# A nanobody against the helical surface of a MarR regulator

A proline set within a helix marks this binding site, offering a small nonpolar ring on a surface crowded with arginines. The target is a DNA-binding MarR family transcriptional regulator from Micromonosporaceae, and the binder is a nanobody. None of the designs has been made or assayed; structures and binding effects alike are predictions.

Target sequence: MTDDGTAGAAAALGSALADLNRVLRRSTSRRTGRPPLSDAQVEVLRLVERWPEISVKETAERLHTAANTVSTLVGDLTGAGLLERDRDPDNRRVVRLRLTPAARGRIGEYVAHRRDLLLDALDRLDDQARRDILRAAPHLHRLAGVLADQEGGEQQRTDTARREPERRP

Starting nanobody: QLQLVESGGGLVQAGGSMRLSCAASGFDFIDTMGWHRQAPGKQRELVAKIEVEDITYDDSVKGRFTISRDNTKNTVYLQMNSLKVEDTAVYYCAAEDYLGGYKETYWGQGTQVTVSS

The predicted pose of the binder on its target:
């Protein structure tokens, strides 16, 4: 059931999301005195945190991202002292990833800072706006999943030789 | 390391009550926490979940079970009242988080709840 009102609202939603992300990144940088970790860098670090000793290949599979893109991110994070990599003792072609203590500290600071910024901002909104925004969060996560699945389905149709990516239950 | 640890299960007579707890550690943000159960020979099914402030119950437990969450401790609770023999199952705590638009579900080891007649 799509009409002109829904199309306009979708465009406004996209604009609002972009603006919010831009402001959060800027505010985090000013408060911490450091450039924020990119969204891609945070995703890699969070995945390594969740799956200790995950390989670069497994990281790429779980993020639905090209292996060379993940290798570049890992290289940057290793150079920044946030990841360590070792060869798998049973298969020297496999590189395993671990967080450094610096990375754990950095992730904790990043998450706590963003939480605090949002809590302060939400308190300055009226009750209705705050409730609407908070209740929208799980729906935004589901929307992101729908968009990611559409992209994966489009990829599968154009890449006739590729295996279908594994999906989490 | 990310962990979910359930507690509170055991044996109870029909009509009785039991409270399950699940503490999450190693998580910074958890959007959704909840409980699933699996009876012998059956598929795991949702019992109750909290998405931020929205609560969902399976029809079979509405009015009897209450889910609640303490965000300061990353702990979710399931108060089970008026227990029936058909509530016998392994109860699993679940936490859902998103990474790159894809849902990741984390499971506890499970705690046995046995309701005797």
């Amino acid at each position: 059931m799509t009409d002109d009102g829904t199309a306009g609202a979708a465009a406004a939603l996209g604009s609002a999301l972009a603006d919010l992300n831009r402001v959060l990144r800027r505010s985090t940088s000013r408060r911490t005195g450091r450039p924020p970790l990119s969204d891609a860098q945070v995703e890699v670090l969070r995945l390594v945190e969740r799956w200790p000793e995950i390989s670069v290949k497994e990281t790429a599979e779980r993020l639905h991202t090209a292996a060379n893109t993940v290798s570049t991110l890992v290289g940057d994070l290793t150079g920044a002292g946030l990841l360590e990599r070792d060869r798998d003792p049973d298969n020297r072609r496999v590189v395993r990833l671990r967080l450094t203590p610096a990375a754990r500290g950095r992730i904790g600071e990043y998450v706590a800072h963003r939480r605090d910024l949002l809590l302060d901002a939400l308190d300055r909104l009226d009750d209705q706006a705050r409730r609407d925004i908070l209740r929208a969060a799980p729906h935004l996560h589901r929307l992101a999943g729908v968009l990611a699945d559409q992209e994966g389905g489009e990829q599968q149709r154009t890449d006739t030789a590729r295996r279908e990516p594994e999906r989490r239950p | 390391q990310l962990q979910l640890v359930e507690s509170g299960g055991g044996l109870v007579q029909a009509g009785g009550s039991m409270r399950l707890s699940c503490a999450a550690s190693g998580f910074d943000f958890i959007d959704t926490m909840g409980w699933h159960r699996q009876a012998p020979g059956k598929q795991r099914e949702l019992v109750a979940k909290i998405e931020v402030e929205d609560i969902t119950y399976d029809d079979s437990v509405k009015g009897r079970f209450t889910i609640s969450r303490d965000n300061t401790k990353n702990t979710v609770y399931l108060q089970m009242n008026s227990l029936k023999v058909e509530d016998t199952a392994v109860y699993y705590c679940a936490a859902e988080d998103y990474l790159g638009g894809y849902k990741e579900t984390y499971w506890g080891q499970g705690t046995q709840v046995t309701v005797s007649s």

Numbering is sequential along each chain and follows no antibody scheme. At the start, CDR1 and CDR2 meet the target helix carrying that proline, P138, along with R135, H141 and R142. CDR3 reaches across to the target's R46, L47, R50 and R62. Each variant is built on the best design so far, the incumbent, and compared with it.

## The proline helix and the CDR3 contacts

D31L + G100L, in CDR1 and CDR3, comes out ahead in the prediction and becomes the incumbent. The binder's D31 hydrogen bonds to target H141, whereas L31 lies against A137 and P138, a nonpolar patch suited to leucine. L100 fills space beside target E43 and L47 that glycine hardly reaches. The pose shifts, and binder D97 loses its salt bridge to target R46 while binder Y102 engages target R62. Added nonpolar burial probably helps, but neither leucine can be credited alone.

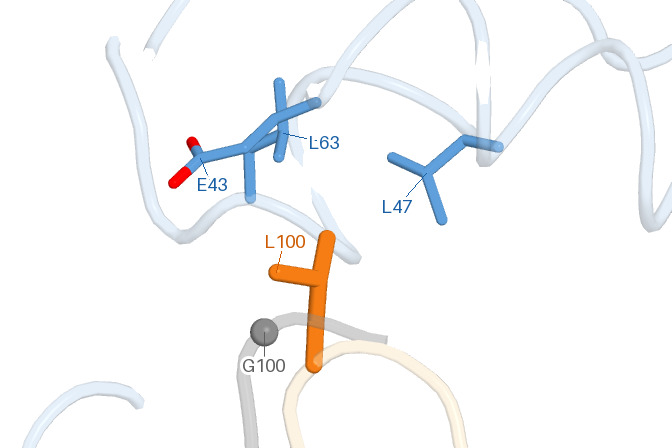
G100L beside target E43, L47 and L63, with the old side chain gray, the new one orange and target residues blue. In every panel, a dashed line is a polar contact in that particular model; the text goes by what most predictions agree on, which may be fewer bonds.

T32I, in CDR1, ranks about the same, so the incumbent stays. Isoleucine rests on target P138, which threonine only grazes, but binder E51 loses its own contact with that ring. One contact may simply replace another.

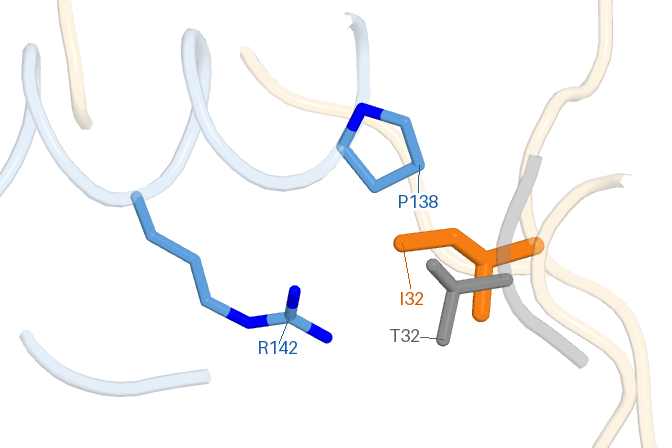
T32I beside target P138 and R142.

L31I + Y106Q ranks lower and is not kept. The beta-branched I31 still meets target P138 but no longer A137, and Q106, at the end of CDR3, gives up tyrosine's faint contact with target R50. Binder Y102 also lets go of target R62. Either change could be responsible.

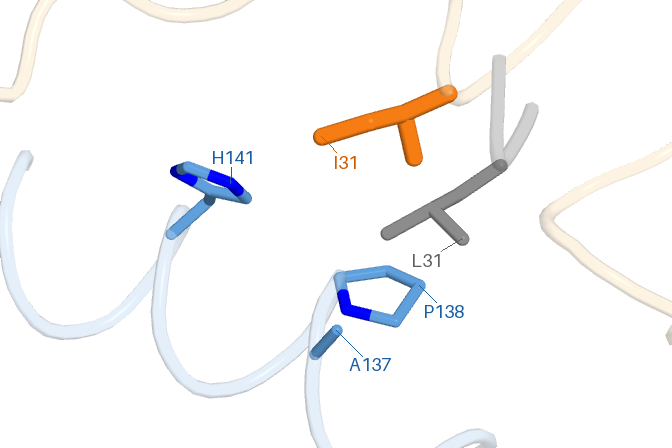
L31I with target A137, P138 and H141.

With D54Y + Y102V, predicted affinity is lower. In CDR2, tyrosine lies along target R135 but cannot replace the aspartate's salt bridge. In CDR3, valine scarcely reaches target R62 and loses the tyrosine's hydrogen bonds to the R62 backbone and to H64. Both changes remove polar interactions, a plausible cost.

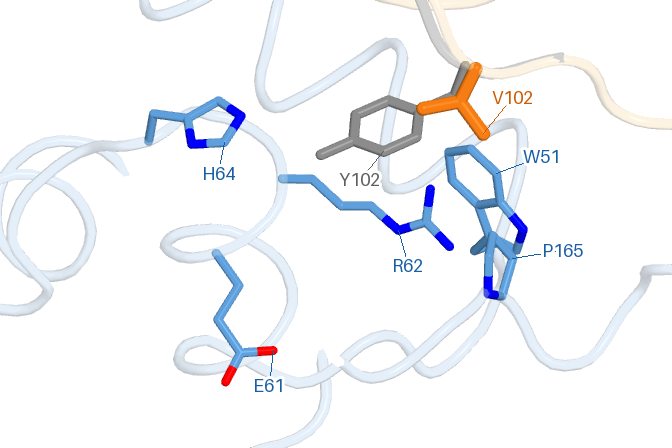
Y102V near target W51, R62 and H64.

D54W + Y102N, at the same positions, comes out far behind in the prediction. The nanobody cannot be placed reliably, so its new contacts are unknown. Tryptophan has no charge to pair with target R135, and asparagine lacks tyrosine's reach toward R62, but these explanations are only inferences.

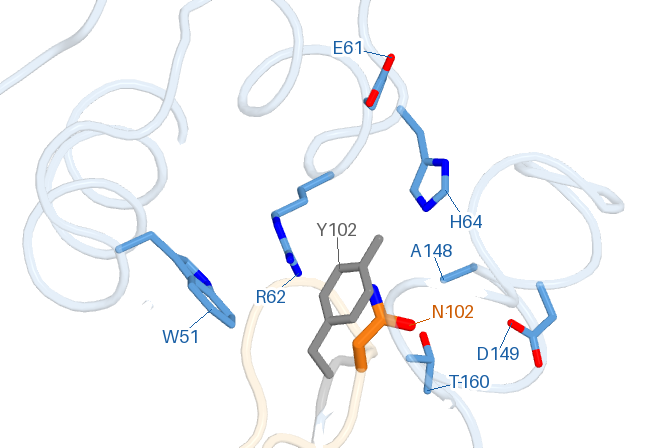
Y102N near target W51, R62, H64 and A148.

F29M + L99S is predicted to be severely damaging, and the binding geometry becomes uncertain. In the incumbent, F29 of CDR1 has no stable target contact, while L99 of CDR3 nestles among target R46, L47 and R50. Small, polar serine seems a poor match for that leucine and the arginine stems, although losing F29 might also disturb CDR1.

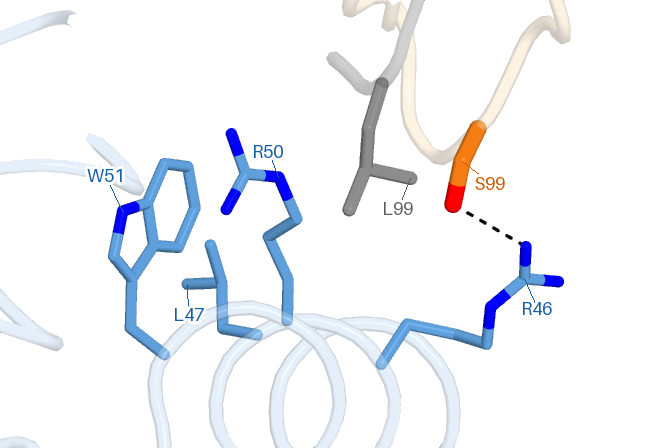
L99S with target R46, L47, R50 and W51.

D28V + G101R ranks lower, again without a trustworthy arrangement of the complex. Beforehand, binder D28 only brushes target V111, and binder G101 lightly meets target A144 and G145. Arginine adds bulk and positive charge near an already basic surface, but the contacts cannot assign the loss.

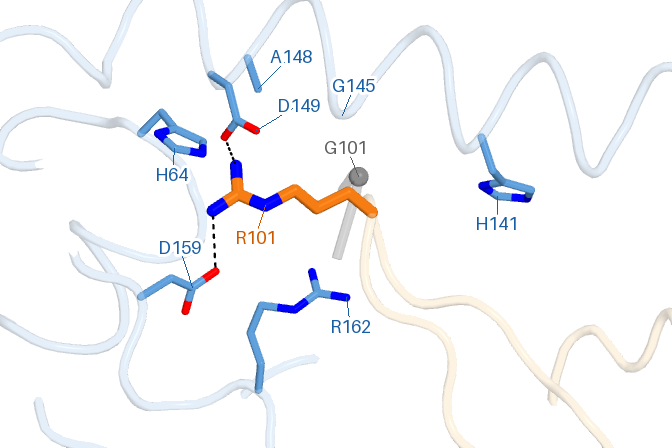
G101R near target H141, G145 and A148.

Y98A, in CDR3, has much lower predicted affinity. The tyrosine ring lies against target H141, and with only a methyl group there, no dependable pose emerges. Because this change stands alone, it points directly to Y98, which may both cover the histidine and brace its own loop.

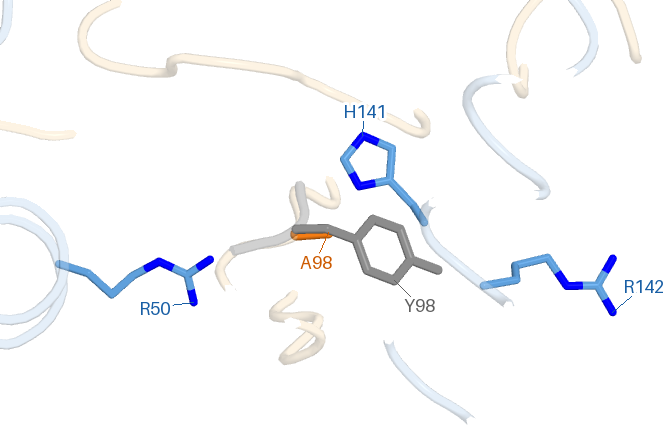
Y98A with target R50, H141 and R142.

L100R is predicted to be tolerated, with no gain, and is not adopted. Leucine contacts target E43 and L47, while arginine forms a salt bridge with E43 and hydrogen bonds to T65 and the L63 backbone. The pose moves, drawing binder L99 away from target R46 and R50 toward E43 and L63. The new polar bonds may just offset the lost packing.

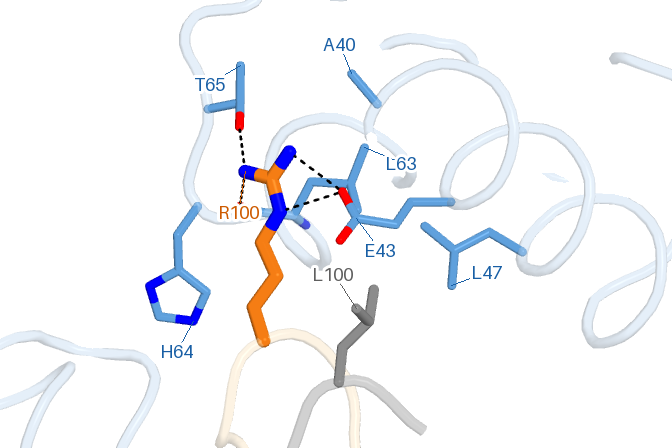
L100R among target E43, L47, L63 and T65.

L99Y + Y102W comes out behind in the prediction. Y99 keeps the leucine's target partners, R46, L47 and R50, and W102 keeps the hydrogen bond to the R62 backbone while reaching R157. As the pose shifts, binder E104 gains a salt bridge to target R62, but binder L100 leaves target L47. The larger rings may fit the loop less comfortably, though the contacts do not settle it.

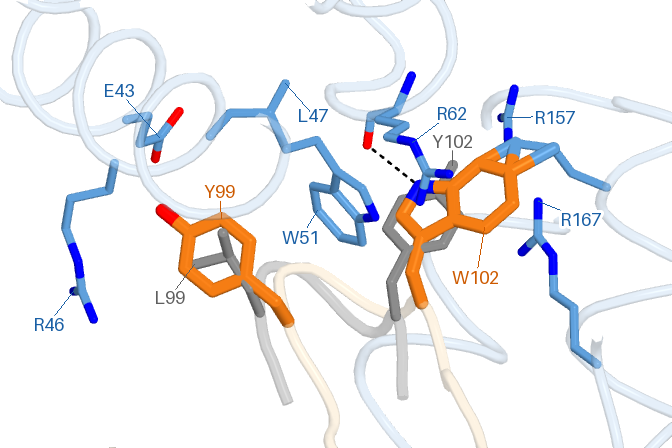
L99Y + Y102W near target R46, L47, R62 and R157.

## CDR2 along the arginine-rich helix

E51Q is predicted to be damaging. Glutamine is nearly the same shape as glutamate and preserves the contact with target P138, but the salt bridge to R142 disappears. This is fairly clean evidence that the negative charge matters here.

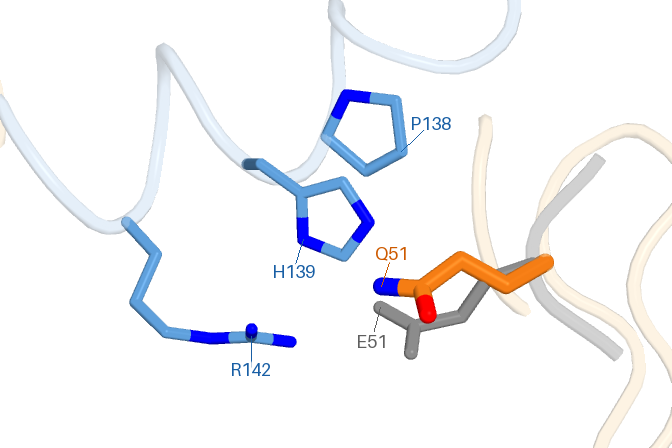
E51Q with target P138, H139 and R142.

V52Y ranks higher and joins the incumbent. Valine touches target L134, R135 and P138, whereas tyrosine touches only L134 and R135, so the list of partners does not explain the gain. Perhaps the broad ring covers the leucine and the arginine stem more fully.

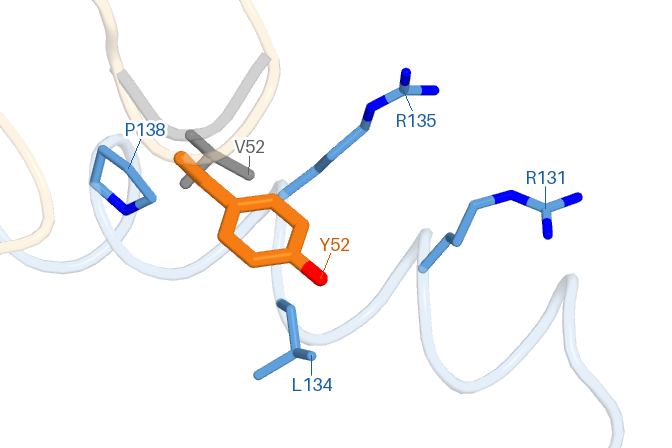
V52Y beside target R131, L134, R135 and P138.

## CDR1 and CDR3 around target E49 and R50

For D28Y, predicted affinity is higher, and the change is carried forward. Aspartate makes only glancing contact with target V111, and in the starting design it sits near the like-charged E49. Tyrosine hydrogen bonds to E49 and spreads over I107, G108 and V111, apparently suiting a nonpolar patch with an acidic rim. Elsewhere, binder D97 regains its salt bridge to target R46, binder L100 reaches target L63, and the backbone of binder Y102 bonds to target R50.

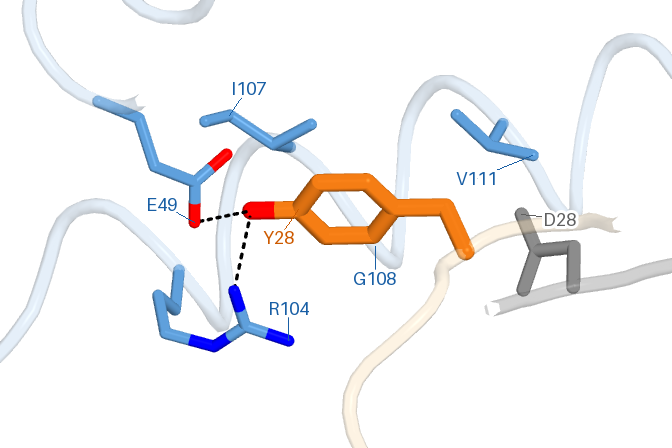
D28Y with target E49, I107, G108 and V111.

F29N ranks lower, so phenylalanine stays. It only skims target R46 and V111, and asparagine retains the light touch on V111. So small a difference hardly explains the result, and the ring may instead support the shape of CDR1.

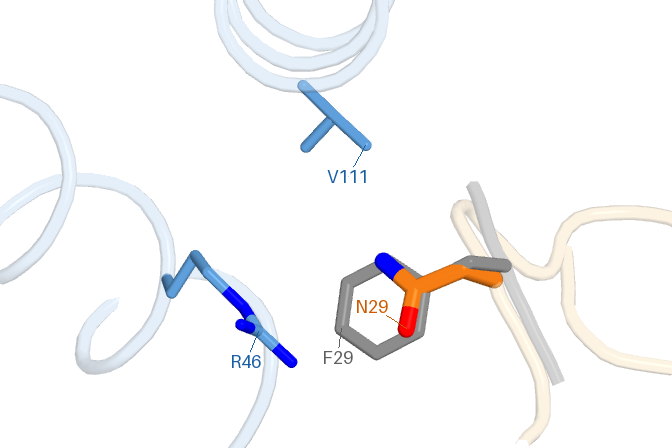
F29N near target R46 and V111.

G26D + D97Y falls far behind in the prediction. Binder position 26 makes no lasting target contact with either side chain. D97, however, forms salt bridges with target R46 and R50, and tyrosine leaves only a marginal contact with R50. Binder Y28 also slips off target G108. The lost charge pairing is the likeliest cause, though no variant isolates it.

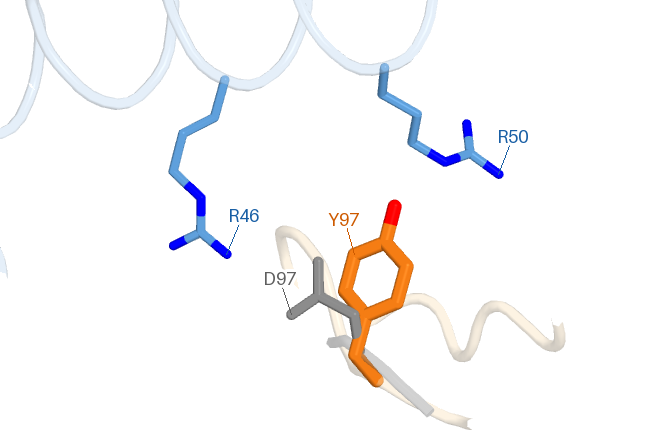
D97Y beside target R46 and R50.

## The P138 helix and the CDR3 tip

L31Y + G101I has lower predicted affinity and is set aside. Y31 keeps target P138, loses A137 and hydrogen bonds to the L134 backbone, while I101 presses against A144 and G145, which glycine only brushes. The nanobody shifts, and binder E51 loses both its contact with target P138 and its salt bridge to R142. The added bulk seems to cost more than it gains, even though binder K49 moves away from the like-charged R142.

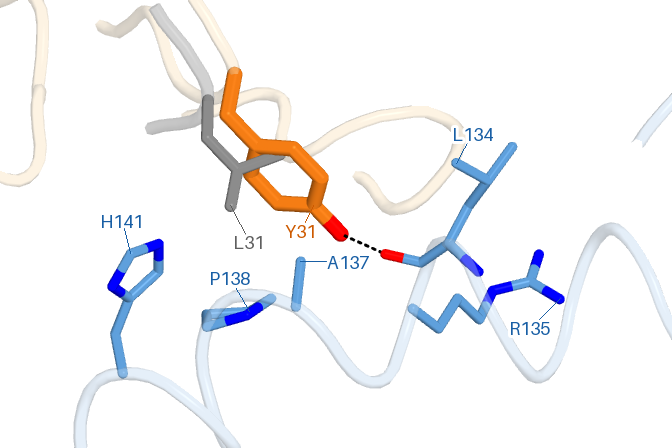
L31Y with target L134, A137, P138 and H141.

Y102I ranks level with the incumbent and is not retained. In this pose, binder residue 102 holds target R50 through a backbone hydrogen bond, which isoleucine also makes. That probably explains why the ring is dispensable here. Binder L100 loses target L63 at no evident cost.

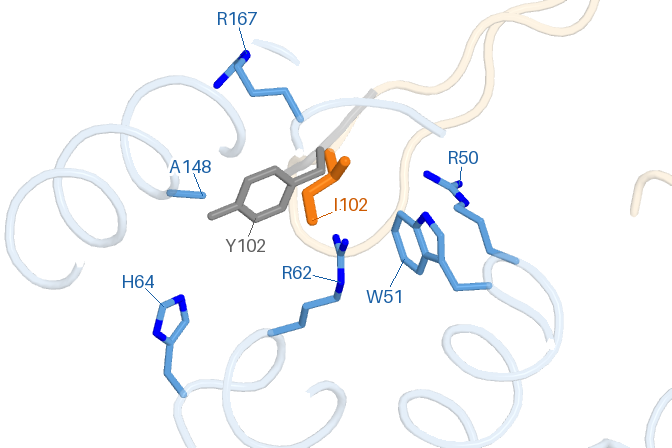
Y102I near target R50, W51, R62 and H64.

## The whole interface

The best design carries D28Y + D31L + V52Y + G100L. It ranks far higher than the start in the prediction, and its modelled interface is moderately confident.

Final nanobody: QLQLVESGGGLVQAGGSMRLSCAASGFYFILTMGWHRQAPGKQRELVAKIEYEDITYDDSVKGRFTISRDNTKNTVYLQMNSLKVEDTAVYYCAAEDYLLGYKETYWGQGTQVTVSS

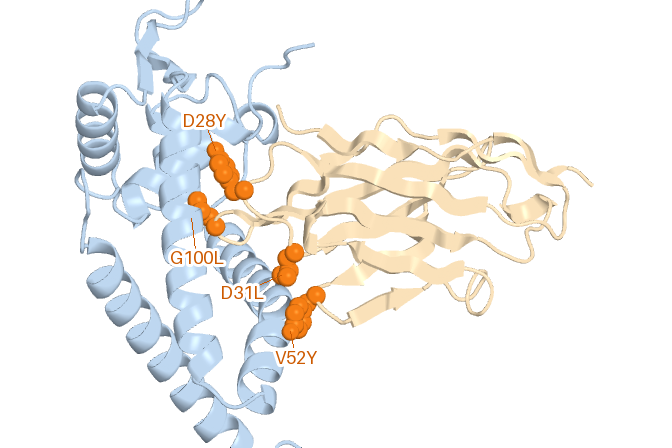
The final complex, with the target pale blue, the binder pale orange and side chains that differ from the start as orange spheres.

The predictions favor a binder that answers the target's arginines with carboxylates: D97 against R46 and R50, E51 against R142, and D54 against R135. Binder E53 also pairs with target R131 and R135, though no variant changes it.

Around those charges, they favor fitted nonpolar and aromatic side chains. Tyrosine suits binder position 28 at target E49 and V111, position 52 at L134 and R135, and position 98 at H141. Leucine suits binder position 31 over target A137 and P138, and positions 99 and 100 around L47. Binder F29 is worth keeping despite its scant contact, while isoleucine at 32 or 102 and arginine at 100 are tolerated in the backgrounds tried.

The predictions argue against neutralizing the paired acids or shrinking Y98. On the less direct evidence of paired changes, they also disfavor a small polar residue at 99, and extra bulk at 31, 99 or 101 that may displace contacts elsewhere.